The target is a bacterial FHA protein, or possibly one domain of it, with the sequence: MVLSKVVTTIGKPGVAVASITKRHQGHVLAHVEGPDRPLLNGTPMGESPVPLKHGDRITLAGTEMQFEQG

The starting binder is a nanobody of 126 residues: QVQLVESGGGPVEAGGSLRLSCAASGRTFDIEAMAWFRQAPGKEREFLSVLFGEIPLTSIADSVKGRFTMSRDPAKITVYLQMNGLKPEDTAVYYCAAREPRDGDVVQPKLVEYDWGQGTQVTVSS

Co-folded model of the target and the binder:
Amino acid sequence: MVLSKVVTTIGKPGVAVASITKRHQGHVLAHVEGPDRPLLNGTPMGESPVPLKHGDRITLAGTEMQFEQG
Amino acid sequence: QVQLVESGGGPVEAGGSLRLSCAASGRTFDIEAMAWFRQAPGKEREFLSVLFGEIPLTSIADSVKGRFTMSRDPAKITVYLQMNGLKPEDTAVYYCAAREPRDGDVVQPKLVEYDWGQGTQVTVSS
Repeated sequence: MVLSKVVTTIGKPGVAVASITKRHQGHVLAHVEGPDRPLLNGTPMGESPVPLKHGDRITLAGTEMQFEQG
Repeated sequence: QVQLVESGGGPVEAGGSLRLSCAASGRTFDIEAMAWFRQAPGKEREFLSVLFGEIPLTSIADSVKGRFTMSRDPAKITVYLQMNGLKPEDTAVYYCAAREPRDGDVVQPKLVEYDWGQGTQVTVSS
């Protein structure tokens, strides 16, 4: 049964690509590929996936996005 | 088969506000992202904002940040663009856009191929 997309992949291939995975307890951001790492609240993320929280800002390939869990 | 209908445009005085609406219809079950763009006379289409269907992630272009806000009606496949502090340079045709999911796709909010609405004219007088 396919109800909704679990993983959303965003970014710019060759520059910075990240995934956001929907899980039971929230959403997780991971760097997928590219020489530039996503910025999380202005700081380059490390090697490990990170849980997202309301108000987090993600910068990816020059595009700033905001996570708003309502 | 996504059909998009923009509304809410029109003339407005500088400093004023408008709220644009975009209603999606047809087979809308699989919308991954919805976006607003605008095109001023003689200029290329400019990305303004994107909102994702399955994750609570949004983006707004720096040129309008603090003045424009994108939102959605959770009960409908309708998105809005609230435009405050309007300036004559905001005069443009405003387009709603939608992206259906594709396997293996990387969503590039400014560059992916969208389905487009027909646009609504916003004219800001000084």

The site is formed by target strands, chiefly around Thr8 to Ile10, Ile20, His27 and Thr63 to Phe67, and their adjoining loops. In the starting complex, the binder's CDR2 makes backbone hydrogen bonds with target Gln66 and Glu68, while CDR3 makes them with target Thr9 and Gly11. Binder Glu32 and Lys65 form salt bridges with target Lys5 and Glu64, respectively. Residues are numbered sequentially along each chain, without an antibody scheme.

Every binding outcome here is computed from a predicted structure, and neither is measured. Each step applies substitutions chosen by a script to the running best, initially the starting design.

In the first step, it would seem that E54S with P109I leaves predicted affinity far lower. Binder Glu54 originally rests against target Ser4, and binder Pro109 has no consistent partner. The variant cannot be placed reliably on the target, so there are no new contacts from which to assign the loss.

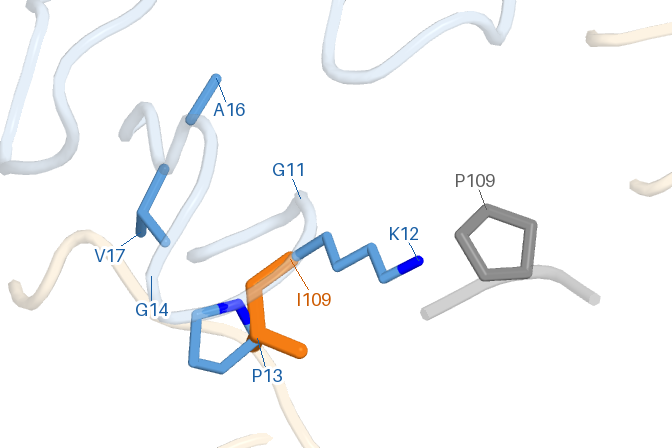
P109I is overlaid on the earlier pose near target Gly11, Lys12, Pro13 and Val17, with the old side chain gray, the new one orange and target residues blue. The close-ups each come from a single predicted structure, whose polar contacts are dashed; some don't hold up in repeat predictions, and the text doesn't count them.

Given F29N and F52D, the variant is expected to fall far short of the running best. Binder Phe29 has no stable contact, but Phe52 lies against target Thr8 and Ile10, and after the change no dependable binding mode emerges. A carboxylate is plausibly a poor replacement for an aromatic ring beside Ile10, although F29N may contribute.

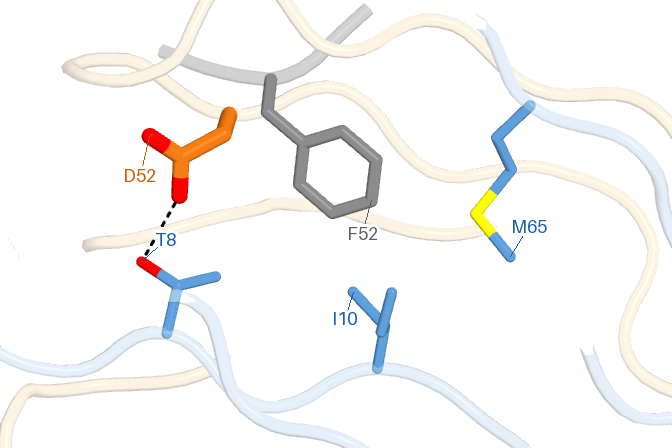
F52D is shown with target Thr8, Ile10 and Met65.

Relative to the running best, I55P with S59A greatly weakens the modeled association. Binder residue 55 loses its packing against target Thr8, Ile20 and His27, and residue 59 loses both target Met65 and its hydrogen bond to the Glu64 backbone. The binder shifts, and its Pro56, Leu57 and Val106 also shed contacts. Proline restricts the backbone and alanine lacks a hydroxyl, so either could unsettle CDR2.

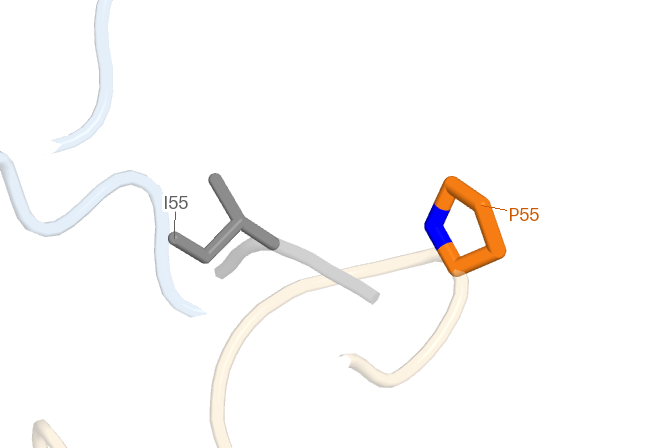
I55P is shown with the old binder overlaid on the new pose and no target residue close enough to draw.

What is modeled next is G53W with D103P, and it appears to enhance binding. Neither binder position touches the target consistently before or after, and the salt bridge from binder Glu32 to target Lys5 disappears, so the contacts do not explain the gain. Reduced loop flexibility is one possibility. Both substitutions are carried forward in the new running best.

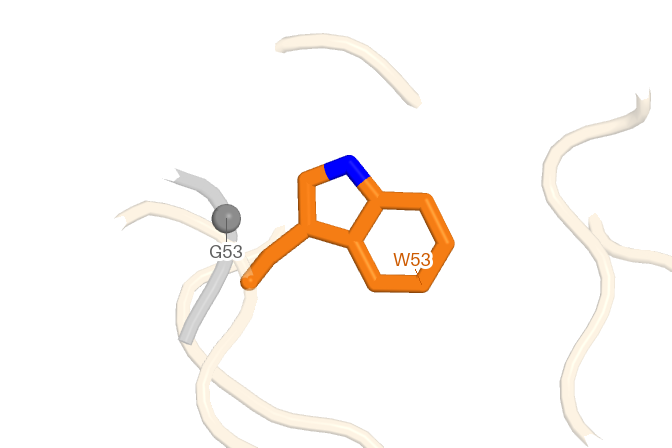
G53W is shown with no target residue near enough to draw.

It would seem that F52L with S59D leaves computed affinity much lower. In the running best, binder Phe52 only grazes target Met65, and binder Ser59 hydrogen bonds to the backbone of target Glu64. Both new side chains pack against Met65, but the hydrogen bond is gone. That loss, or a negative charge next to Glu64, may outweigh the added packing, and the missing ring may also matter.

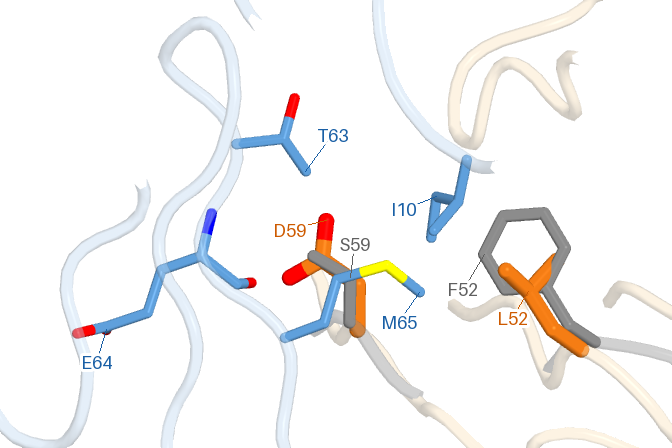
S59D and F52L are shown with target Ile10, Thr63, Glu64 and Met65.

Given P56K and D105N, the variant is expected to bind about as well as the running best, which is retained. Binder Lys56 preserves the proline's packing against target His27, Phe67 and Glu68 and its backbone bond to Glu68, adding a hydrogen bond to the Gln69 backbone. Binder residue 105 only brushes target Thr9 in either form. The extra bond brings no evident net benefit.

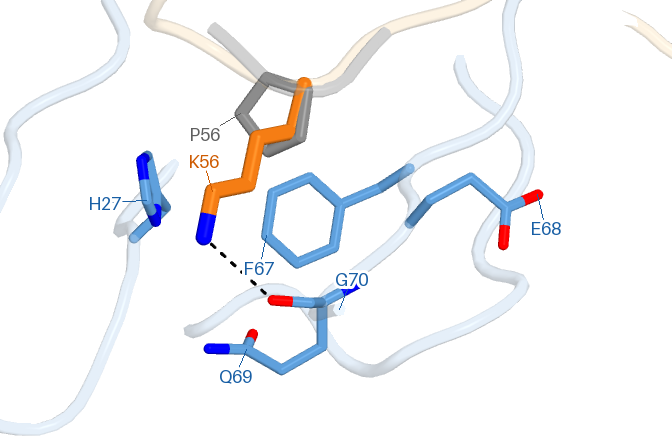
P56K is shown with target His27, Phe67, Glu68 and Gln69.

Relative to the running best, D105F with K110R is predicted to weaken the association severely. Binder Phe105 skims target Gly11 and Lys12 as well as Thr9, while Arg110 loses the lysine's faint contact with target Thr63. The binder moves and regains the salt bridge to target Lys5, but its Val106 leaves target Pro13 and its Val107 loses the backbone bonds to Thr9 and Gly11. Disrupted CDR3 pairing is a likely cause.

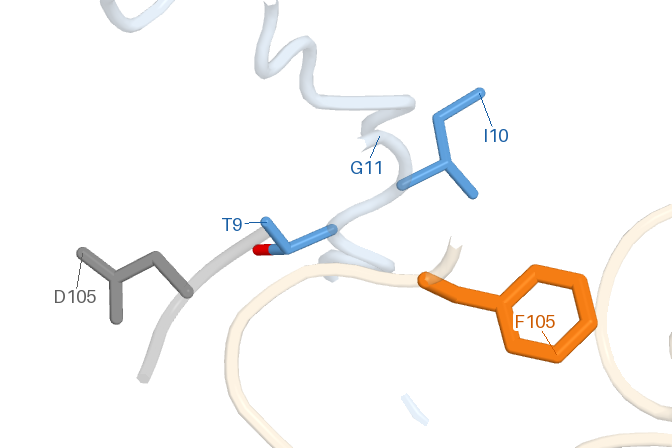
D105F is shown near target Thr9, Ile10 and Gly11, with the old binder overlaid on the new pose.

The next model combines T58N with V107I, and the pair appears to impair binding. Binder Asn58 keeps the backbone pairing with target Gln66 and adds a hydrogen bond there. Binder Ile107 exchanges the valine's backbone bonds and its contact with target Ile10 for packing against Gly11, Leu60, Thr63 and Met65. Although the salt bridge to target Lys5 returns, binder Leu57, Val106 and Gln108 all lose some packing. The new contacts seem not to compensate.

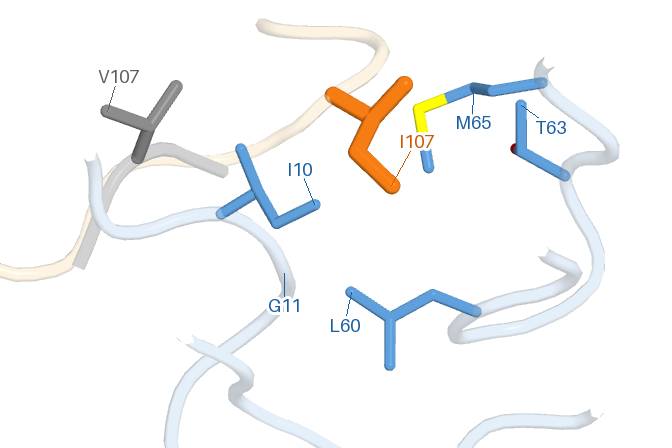
V107I is shown with target Ile10, Gly11, Leu60, Thr63 and Met65, with the old binder overlaid on the new pose.

It would seem that I55V with V112A lowers predicted affinity sharply. Binder Val55 still meets target Thr8 and Ile20 and also reaches His27, while binder residue 112 has no regular partner in either form. The larger change lies elsewhere: the pose shifts, and CDR3 loses its backbone bonds to target Thr9 and Gly11 and its packing against Pro13. Even modest truncations may thus disturb other parts of the interface.

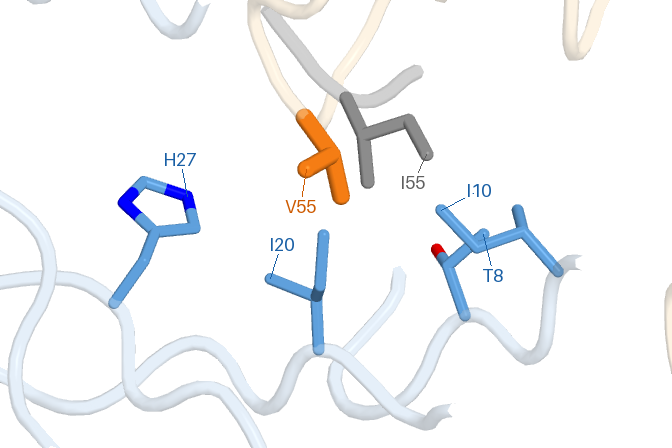
I55V is shown with target Thr8, Ile10, Ile20 and His27.

Given V107A and P109Y, binding is expected to fall well below that of the running best. Binder Ala107 retains the backbone bonds but no longer packs against target Ile10. Binder Pro109, which in this running best sits against target Ile10, Gly11, Thr63 and Met65, gives way to a tyrosine that touches and hydrogen bonds to Thr63 alone. Backbone pairing may be insufficient without the nonpolar packing around it.

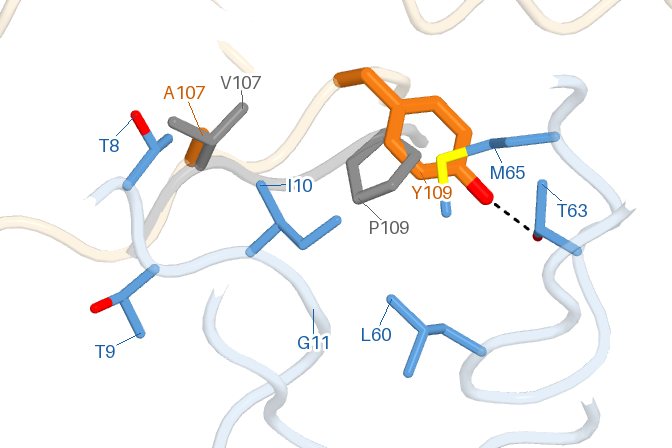
V107A and P109Y are shown with target Thr9, Ile10, Gly11, Thr63 and Met65.

Relative to the running best, S59H with V106A greatly weakens the computed association. Binder Ser59 normally bonds to the backbone of target Glu64, and binder Val106 nestles among target Thr9, Ile10, Gly11, Pro13 and Val17. The variant has no trustworthy placement. Alanine may underfill the valine's site, and histidine may be too large for the serine's, but the effects cannot be separated.

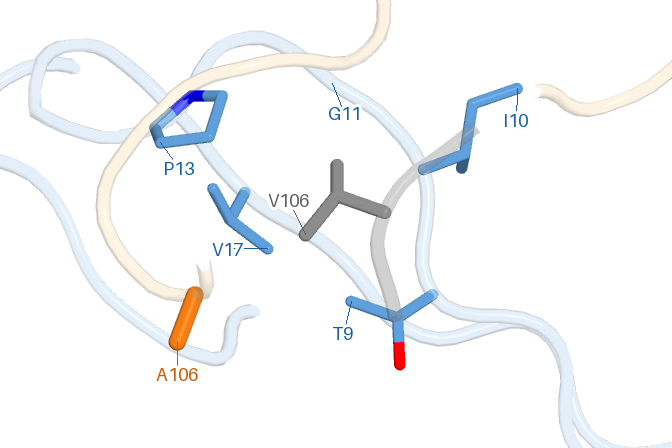
V106A is overlaid on the earlier pose among target Thr9, Ile10, Gly11, Pro13 and Val17.

What is modeled in this case is S59G with V107L, and it appears to impair binding. Binder Gly59 loses the serine's hydrogen bond and only grazes target Glu64 and Met65. Binder Leu107 keeps its backbone bonds but loses the packing against target Ile10. The salt bridge to target Lys5 reappears without rescuing the variant. Removal of the Ser59 hydroxyl again accompanies a decline, suggesting that its bond is useful.

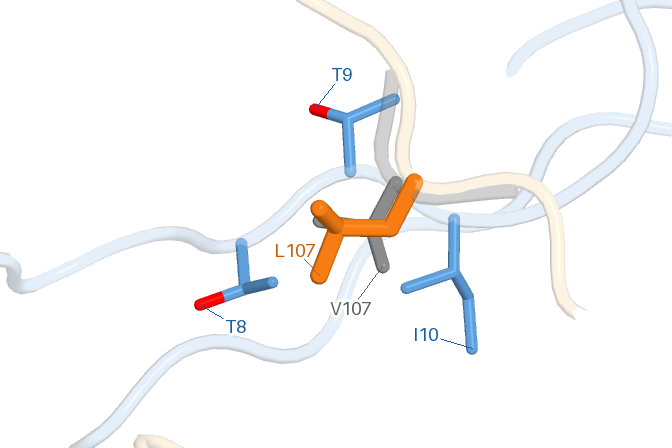
V107L is shown with target Thr8, Thr9 and Ile10.

It would seem that E54S with Q108D leaves predicted affinity higher. Binder residue 54 trades a marginal contact with target Lys5 for one with Lys22, and binder residue 108 moves from packing against target Pro13 to lightly touching Gly11 and Lys12. Aspartate may suit the nearby positive charge of Lys12, but these faint contacts explain little. The variant becomes the running best, and its tolerance of E54S casts suspicion on P109I in the first step, albeit in a different background.

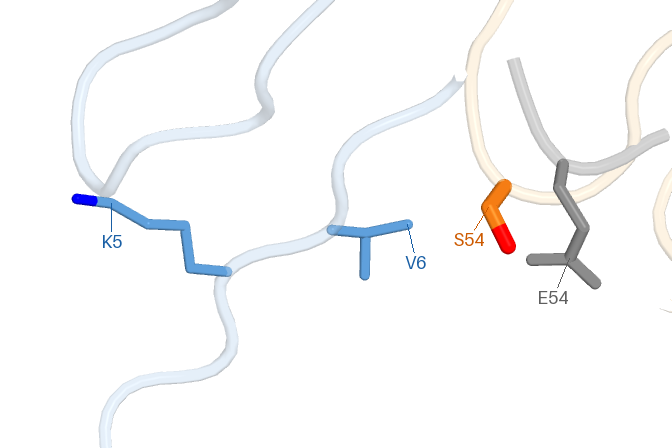
E54S is shown with target Lys5 and Val6.

Given L57I and V107I, the variant is expected roughly to equal the running best in binding, and it is not adopted. Binder Ile57 occupies the leucine's place against target Ile20, Met65 and Phe67, suggesting that this patch accepts either isomer. Binder Ile107 keeps its backbone bonds this time, although Val106 loses contact with target Ile10. V107I therefore need not break the CDR3 pairing.

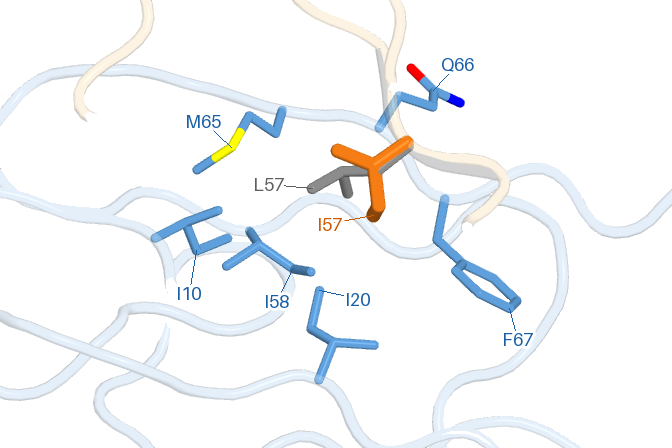
L57I is shown with target Ile10, Ile20, Ile58, Met65 and Phe67.

Relative to the running best, I31L with L111T is predicted to strengthen the association. Binder Ile31 has no lasting contact, whereas Leu31 packs against target Val2. Binder Thr111 gives up only the leucine's slight touch on target Lys12. A new hydrophobic contact near the target's N terminus is a reasonable explanation, though neither substitution is tested alone. Both pass into the new running best.

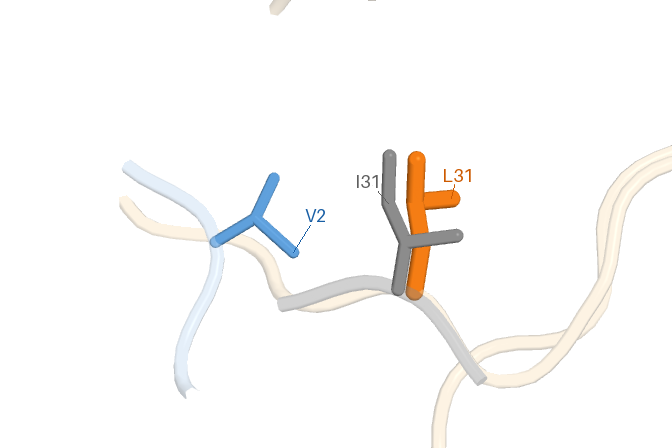
I31L is shown with target Val2.

When L31R is modeled with L57Y, binding appears to be severely impaired. Binder Arg31 loses the contact with target Val2. Binder Tyr57 keeps target Ile20 and Met65 but exchanges Phe67 for Ile10. A charged side chain is probably ill suited to the valine, and a larger ring bearing a hydroxyl may fit the hydrophobic patch less well than leucine.

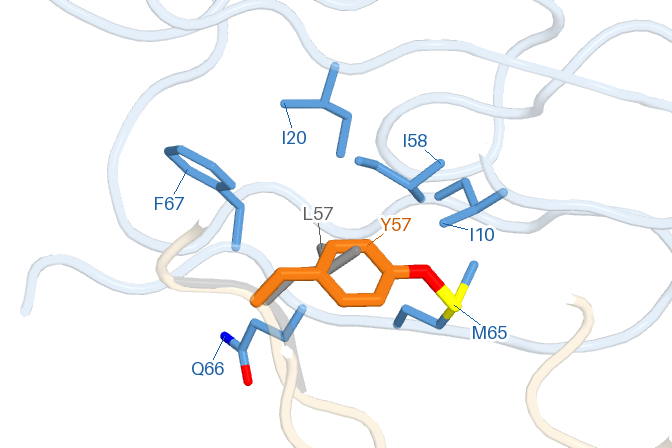
L57Y is shown with target Ile10, Ile20, Met65 and Phe67.

It would seem that F29L with P56H leaves computed affinity lower. Binder Leu29 packs against target Val2, where phenylalanine only brushes Met1 and Val2. Binder His56 keeps the backbone bond and packing with target Glu68 and adds a hydrogen bond to it, but loses His27, Phe67 and Gln69. Binder Lys110 also leaves target Thr63. Since the tolerated Lys56 retains His27 and Phe67, packing against these rings may matter more than an extra polar bond.

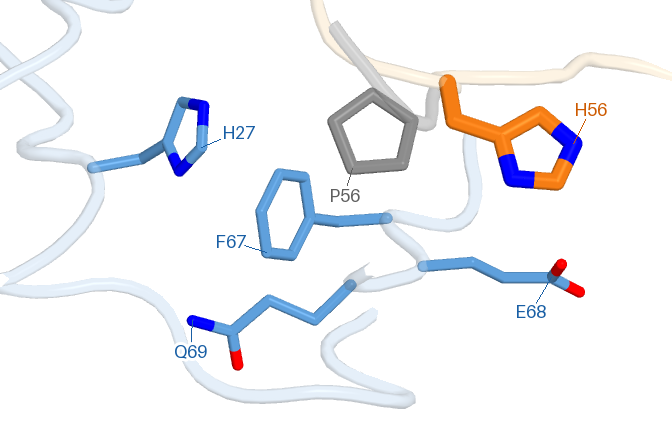
P56H is shown with target His27, Phe67, Glu68 and Gln69.

Given E32Q and I55S, the variant is expected to bind far less well than the running best. Binder Glu32, which by now bridges to target Lys5 again, becomes a neutral residue that merely grazes Thr8. Binder Ser55 hydrogen bonds to target Thr8 and still meets Ile20, but no longer reaches Lys22 or His27. Binder Ser54 gains a backbone bond to target His27, while binder Lys110 loses target Thr63. The new bonds apparently cannot replace the lost charge and nonpolar bulk.

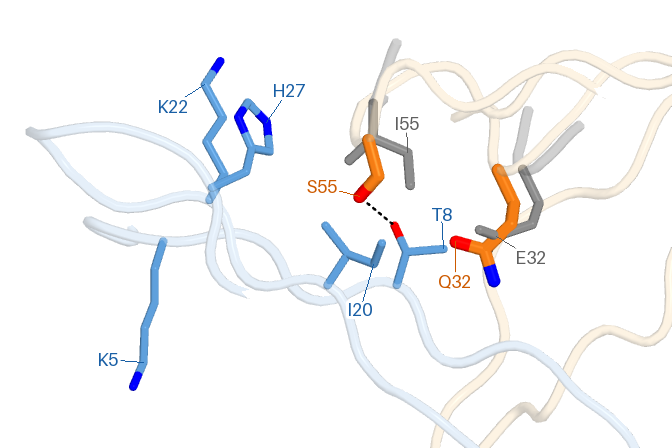
I55S and E32Q are shown with target Lys5, Thr8, Ile20, Lys22 and His27.

Relative to the running best, E32L with L57K greatly weakens the predicted association. No reliable pose is obtained, so the reason must be inferred from the earlier contacts. Leucine at binder position 32 cannot form a salt bridge with target Lys5, and lysine at 57 would bring a charge into the nonpolar patch of target Ile20, Met65 and Phe67.

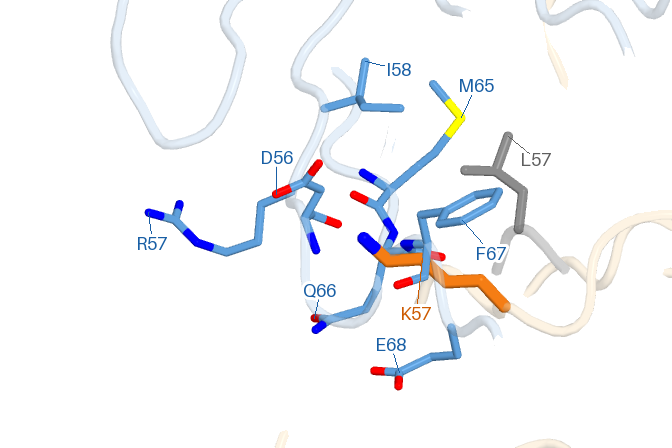
L57K is overlaid on the earlier pose near target Ile58, Met65, Gln66 and Phe67.

The overall best design carries I31L, G53W, E54S, D103P, Q108D and L111T. It has a confidently modeled interface and is predicted to bind far better than the starting design. Its sequence is: QVQLVESGGGPVEAGGSLRLSCAASGRTFDLEAMAWFRQAPGKEREFLSVLFWSIPLTSIADSVKGRFTMSRDPAKITVYLQMNGLKPEDTAVYYCAAREPRPGDVVDPKTVEYDWGQGTQVTVSS

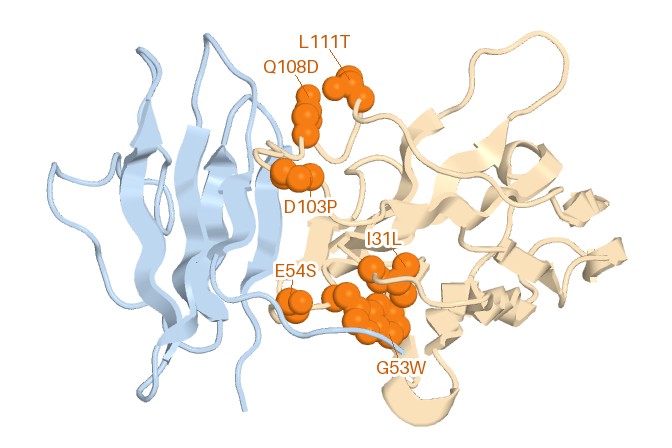
The final complex is shown with the target pale blue, the binder pale orange and side chains that differ from the start as orange spheres.

The predictions favor a binder that pairs its backbone with two stretches of this target: binder Pro56 and Thr58 with target Glu68 and Gln66, and binder Val107 with target Thr9 and Gly11, joined in the final model by binder Asp108 at Gly11. Around these bonds they favor well-fitted nonpolar side chains. These are isoleucine at 55 against target Thr8 and Ile20, leucine or isoleucine at 57 against Ile20, Met65 and Phe67, phenylalanine at 52 beside Ile10, and valine at 106 beside Pro13 and Val17. Binder position 56 accepts proline or lysine, both of which reach target His27 and Phe67, while Ser59, Val107 and Pro109 are best retained.

The predicted gains come from changes around this core. In the final model, binder Leu31, Trp53 and Ile77 gather around target Val2, and binder Glu32 and Lys65 complement the charges of target Lys5 and Glu64. Because substitutions are made in pairs, preferences at individual positions remain inferences. With that reservation, the predictions disfavor charge at binder positions 31, 52, 57 and 59, smaller side chains at 55 and 106, loss of the acid at 32, and changes that pull CDR3 out of its backbone pairing.